Fitting a nanobody to a bacterial polyketide cyclase family protein

This site mixes greasy side chains from helices, strands and loops with polar side chains and backbone groups. A binder has to cover the nonpolar surface while compensating any polar group that it takes out of water. The target was a bacterial protein of the polyketide cyclase / dehydrase and lipid transport family, and the binder was a nanobody. All structures and outcomes here were computed, not measured in a laboratory.

Target sequence: MSQSIFAQKSYDYIKYIDEVKGKRTVYTEIDINASPDAVKKIFLEFDQWFKWCKVFPKIEILSGDINDIASKPKLDLTLDFGRKNDPQKAPVNPIITVNSKKVFVWGVYNGILIKAEHVFVFEPTNEGKGTRLIHYETMKGMLSPFLMTNKVKANMAEHYNIMNQDLKNFCENRNQ

Starting nanobody: EVQLVESGGGLVQAGGSLRLSCVASGISISGLIIAWYRQPPGNERDWVATIVDDKVLYADSVKGRFTVSRDNAKNTLYLQMNSLEPEDTATYYCWDVLRGIWGQGTLVTVSS

Modelled complex:
């Protein structure tokens, strides 16, 4: 019974990561010296992101309730990779599909054309005093080869590592 | 506010042609990923075509008959429909893939 519970947790975590180990995935991680609850609280303060997050200079809730996933909460995101003519500077409007204790996901979902998921996992470390932030994005569907090329993947990884470091710095300065 | 408005629908004979327009406002059509969908009467919306960068993907059912083009000066995307068949009868929508915005739709009726 207890092994069954652990196997289910491990399966869900491994299955989720294994499902995104496809061709169009960007994976990053970082260790943060703050508890998962502290990190996620700061993460969910979208109106404060301009203070720390260079990669997403604008993030707002357009509609729905972030605490009610059935309401299909929709975001207004602006991405800034610092490139001239970066098509990601235009707003994108994903929906939030997961907001649990350890996991936050937003994505763009449109039938056979695209399933793009941007995933944040807040894993406890150091007996709950620290967090391993797992941060990845995956794309599937007919549009994925056009949106997540090898060149774009490299650029995304660089910028997502910057975001991870920015969040780490902000959480650790505030937690101290 | 970003909006998409379709126009150009109407009644046309089988074998005929029609050009639909999708006009964007509040955002430049240049660089957008726009899909055309259609909803036949009493059915779900079916994918028709998508423009991404300078490339267009088409559903098999319309390939060779339909053509998508863009006029950045008019902030407009076009769907040129040739060799129309009665099964092409539907309300046609344009859809901003990344923003999740639909137009109101324009009805195309193809008579035999």

Numbering runs sequentially along each chain and follows no antibody scheme. At the start, the nanobody's first binding loop, CDR1, placed I33 against target L147. In CDR2, T50, V52, K55 and L57 covered target M142, L143 and F146. Framework Y37 and W47 met target L113, with Y37 also hydrogen bonding to target N110. In CDR3, W95 lay against target N110, while L98 and R99 followed the target loop from A90 to N93.

Trial 1 made the replacements I33L and V97T, and the variant was inferior by the score. Binder I33 had rested on target L147, while V97 had grazed a mostly nonpolar patch including target V108, L113 and I114. A reshaped side chain or a new hydroxyl may have fitted poorly, but the variant could not be placed reliably.

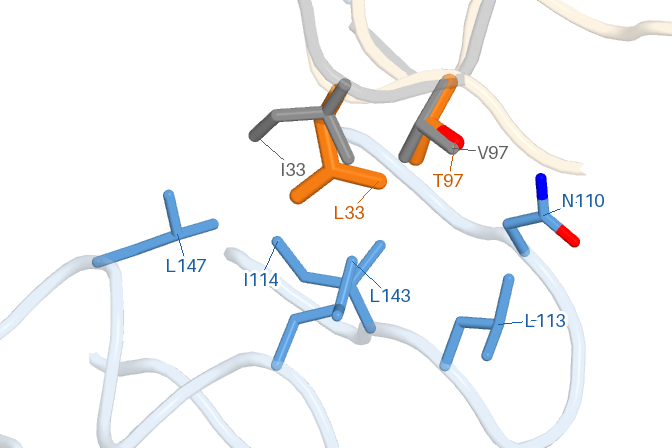
Binder V97T and I33L overlaid on the earlier pose, with old side chains gray, new ones orange, and target N110, L113, I114, L143 and L147 blue. In every panel, a dashed line is a polar contact in that particular model; a bond that most other predictions lack is treated as absent in the text.

Trial 2 combined T50S and L57F and was expected to give a weaker binder. Serine removed a methyl group beside target L143, and phenylalanine put a rigid ring where leucine had met target M142 and F146. Either could have disturbed packing, though no dependable pose emerged.

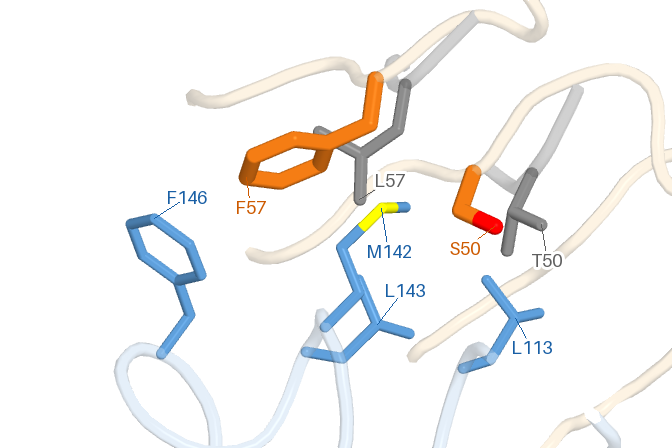
Binder L57F and T50S with target L113, M142, L143 and F146.

In trial 3, T50Y with V52T was inferior by the score. Tyrosine needed much more room than the threonine against target L143, and V52T added polarity beside target F146. Crowding and a poorly satisfied hydroxyl were plausible costs, but the new contacts were uncertain.

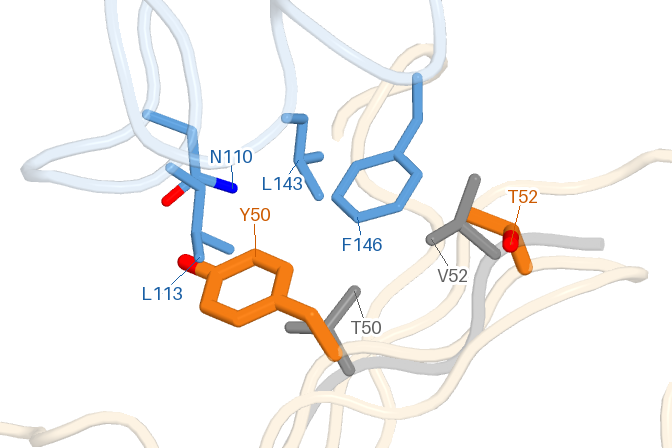
Binder T50Y and V52T overlaid on the earlier pose, with target N110, L113, L143 and F146.

Trial 4, A35F with G100D, was expected to yield a far weaker binder. Both original residues were small and made only glancing contact, A35 with target L113 and G100 with target K74. Light contact need not mean spare room, and glycine permits backbone shapes that other residues resist. Without a trustworthy pose, these remained guesses.

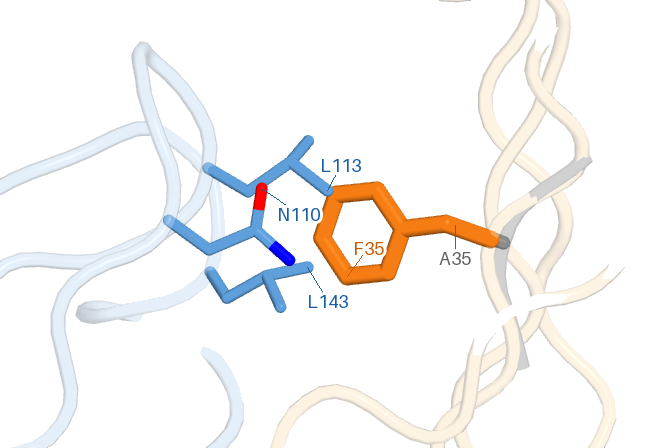
Binder A35F overlaid on the earlier pose, with target N110, L113 and L143.

Trial 5 introduced V97H and L98G and was far inferior by the score. Binder L98 had packed against target V92 and shared a backbone hydrogen bond with target N93. Glycine removed that side chain and may have loosened the loop, while histidine brought a polar ring toward the greasy patch. The binding geometry was unresolved.

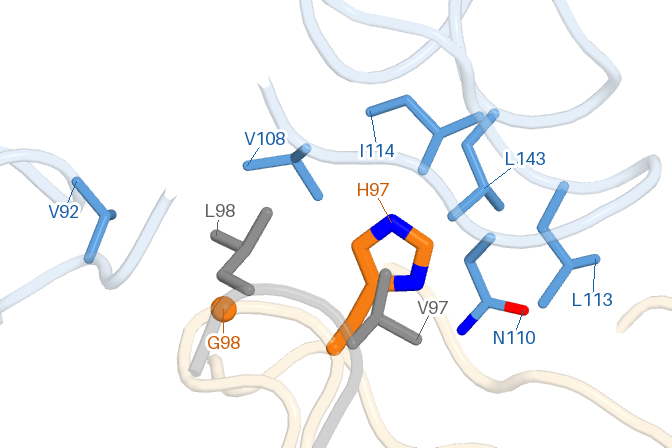
Binder V97H and L98G overlaid on the earlier pose, with target V92, V108, N110, L113, I114 and L143.

With L57S, R99Y and G100R, the trial 6 variant was expected to be a far weaker binder. It gave up the leucine on target M142 and F146, the arginine that hydrogen bonded to the backbone of target P91, and a flexible glycine. No reliable pose showed which mattered, and the starting nanobody remained the best design so far.

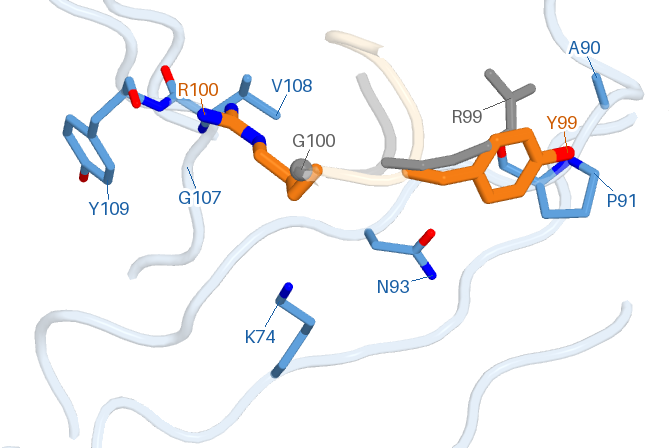
Binder R99Y and G100R overlaid on the earlier pose, with target residues including K74, A90, P91 and N93.

Trial 7 paired D54G with L98W and was far superior by the score. Position 54 made no lasting target contact before or after. At position 98, tryptophan kept leucine's packing on target V92 and its backbone bond to target N93, and also reached target V108, I114, M139 and L147. Its broad indole ring probably filled nonpolar space that leucine could not span, although a contribution from the glycine could not be excluded. Binder V52 also gained contact with target L143, and R99 a backbone hydrogen bond to target K74. Both replacements were carried forward.

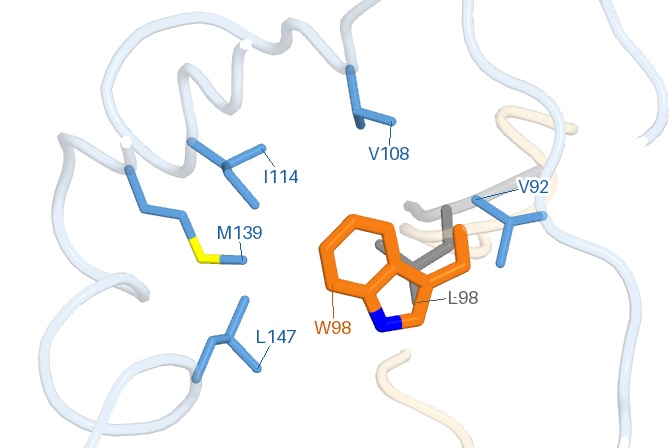
Binder L98W with target V92, V108, I114, M139 and L147.

Trial 8 applied I27V and W98L, giving what was expected to be a far weaker binder. It shortened the side chain resting on target A90 and removed the indole, and the complex could no longer be modelled with confidence. This supported the importance of W98 without isolating it.

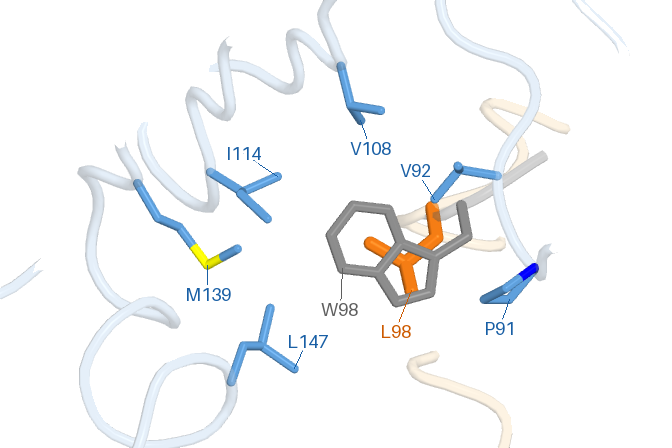
Binder W98L with target P91, V92, V108, I114, M139 and L147.

In trial 9, I27Y and L57Y were together far inferior by the score. Aliphatic side chains against target A90 and F146 both became larger rings with polar tips. They may have been too bulky, but no settled pose was available to check.

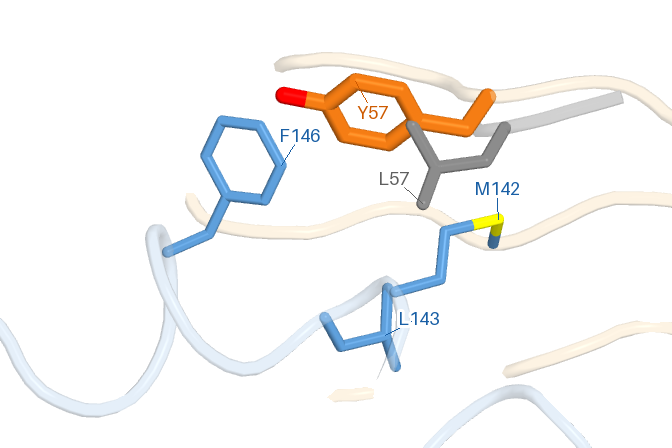
Binder L57Y with target M142, L143 and F146.

Trial 10 brought in I27N, D53N and W95H, and the result was expected to be a stronger binder. Binder W95 had packed against target N110 and L113, whereas H95 hydrogen bonded to N110. Binder D53 had lacked a steady partner, whereas N53 bonded to the backbone of target F146, perhaps because an amide can donate a hydrogen bond and a carboxylate cannot. Position 27 left target A90 and only brushed P91.

Elsewhere, binder V97 gained a backbone hydrogen bond to target N110, and W47 and V52 reached target I112 and L147, respectively. Binder Y37 lost its bond to target N110, and R99 lost those to target K74 and P91. The gain belonged to the whole exchange, and all three replacements entered the best design so far.

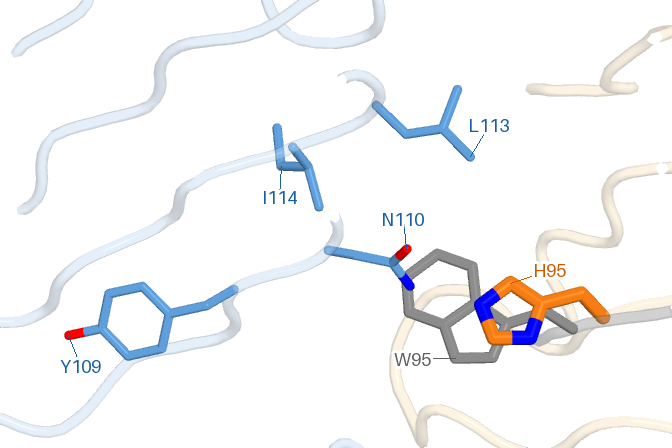
Binder W95H with target Y109, N110, L113 and I114.

Trial 11, V52Y with R99L, was inferior by the score. Binder V52 had touched both target F146 and L147, but tyrosine kept only L147. Leucine at 99 covered target P91, V92 and N93 as arginine had, and binder V97 gained contact with target L143. The lost F146 contact or the lost charge may have outweighed that addition.

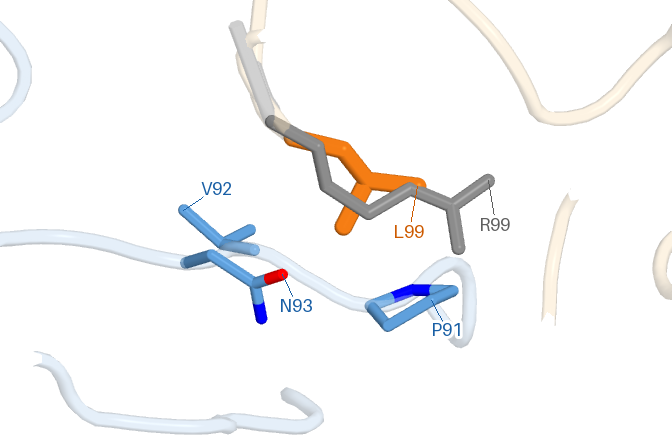
Binder R99L with target P91, V92 and N93.

Trial 12 used N27H and L57E and was expected to produce a far weaker binder. The contacts did not explain this: H27 packed against target A90, E57 still met target F146, and binder R99 regained its bond to target P91. One possible cost was stripping water from a carboxylate beside an aromatic ring.

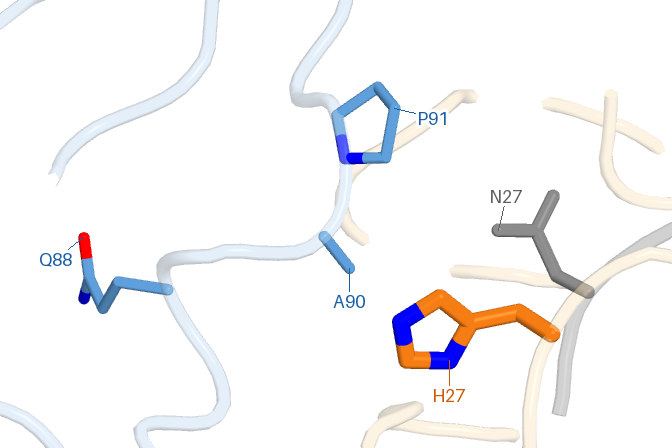
Binder N27H with target Q88, A90 and P91.

S28A and G31N made up trial 13, which was superior by the score. Binder G31 had only skimmed target Q88 and A90, whereas asparagine lay against target K89 and hydrogen bonded to its backbone. Neighbouring binder L32 settled onto target P91, while position 28 gave up a faint contact with target Q88. The new amide plausibly anchored CDR1 to this loop, though alanine may also have helped. Both replacements were kept.

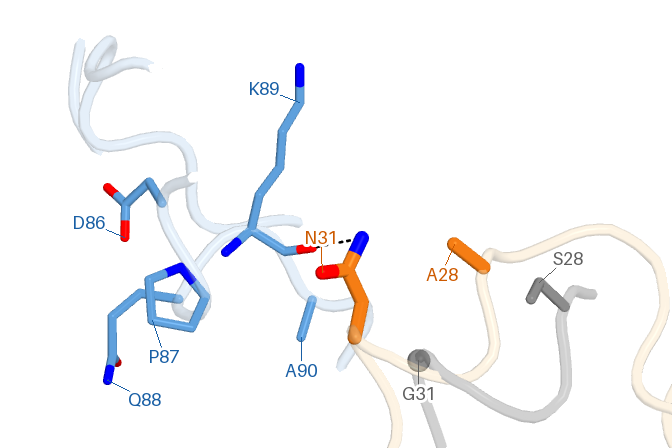
Binder G31N and S28A with target D86, P87, Q88, K89 and A90.

In trial 14, N27L with V97N was expected to make a far weaker binder. Position 27 moved from target P91 to A90, and N97 hydrogen bonded to target N110, which valine had engaged through its backbone. Binder Y37 and R99 recovered their bonds to target N110 and P91, but binder N31 and L32 lost their hold on target K89 and P91. The recovered bonds apparently could not repay a disturbed CDR1, added polarity at 97, or both.

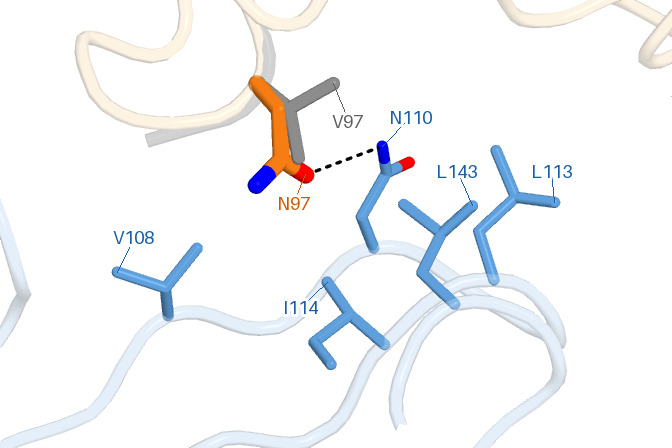
Binder V97N with target V108, N110, L113, I114 and L143.

Trial 15 tested N27M and V97H and was far inferior by the score. Binder M27 shifted to target A90 and H97 bonded to target N110, with the same gains and losses elsewhere as in trial 14. The repetition suggested a shared cause, but could not separate a greasy residue at 27 from a polar one at 97.

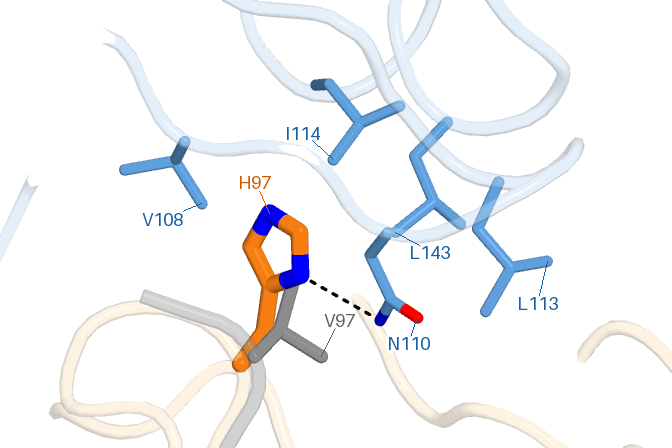
Binder V97H with target V108, N110, L113, I114 and L143.

Trial 16 combined N27S and L57A, and the variant was expected to be a far weaker binder. Alanine no longer reached target F146, and binder K55 lost that ring too. Position 27 traded packing on target P91 for a bond to the backbone of target K89, while binder N31 lost its own bond there and L32 left target P91. Uncovering F146 and rearranging CDR1 were both likely costs.

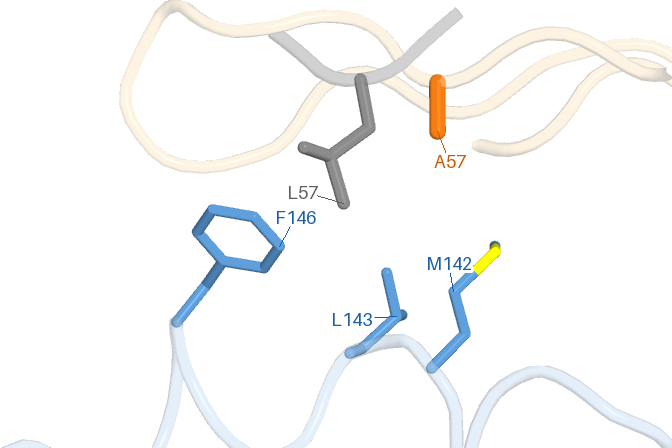
Binder L57A with target M142, L143 and F146.

The best design overall came from trial 13 and carried I27N, S28A, G31N, D53N, D54G, W95H and L98W. It was expected to be a far stronger binder than the start, and its interface was modelled with confidence.

Final nanobody: EVQLVESGGGLVQAGGSLRLSCVASGNAISNLIIAWYRQPPGNERDWVATIVNGKVLYADSVKGRFTVSRDNAKNTLYLQMNSLEPEDTATYYCHDVWRGIWGQGTLVTVSS

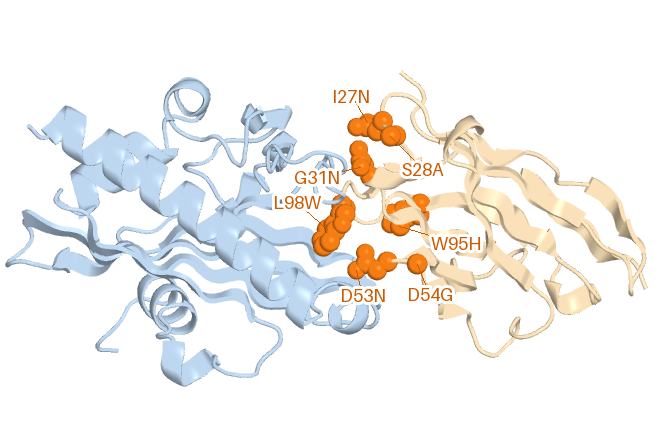
The whole final complex, with the target pale blue, the binder pale orange, and side chains that differ from the start as orange spheres.

The predictions favored a nonpolar core built around a large aromatic side chain at binder position 98, reaching target V92, V108, I114, A116, M139 and L147 while its backbone paired with N93. Around it, they favored modest side chains at binder I33, T50, V52 and L57 over target L143, F146 and L147, with framework Y37 and W47 covering target L113. Polar groups fared best with specific partners: binder H95 and the V97 backbone with target N110, and binder N31 and N53 with the backbones of target K89 and F146. Binder N27, L32 and R99 completed the cover of target P91.

The predictions disfavored variants with polar side chains at binder 97, a smaller residue at 98, added rings at 35, 50 or 52, or substitutes for L57, R99, G100 or, once installed, N27. Because replacements always came in groups, these were patterns and not verdicts on single residues. Above all, the predictions favored keeping the nonpolar patch covered and CDR1 seated over gaining hydrogen bonds at their expense.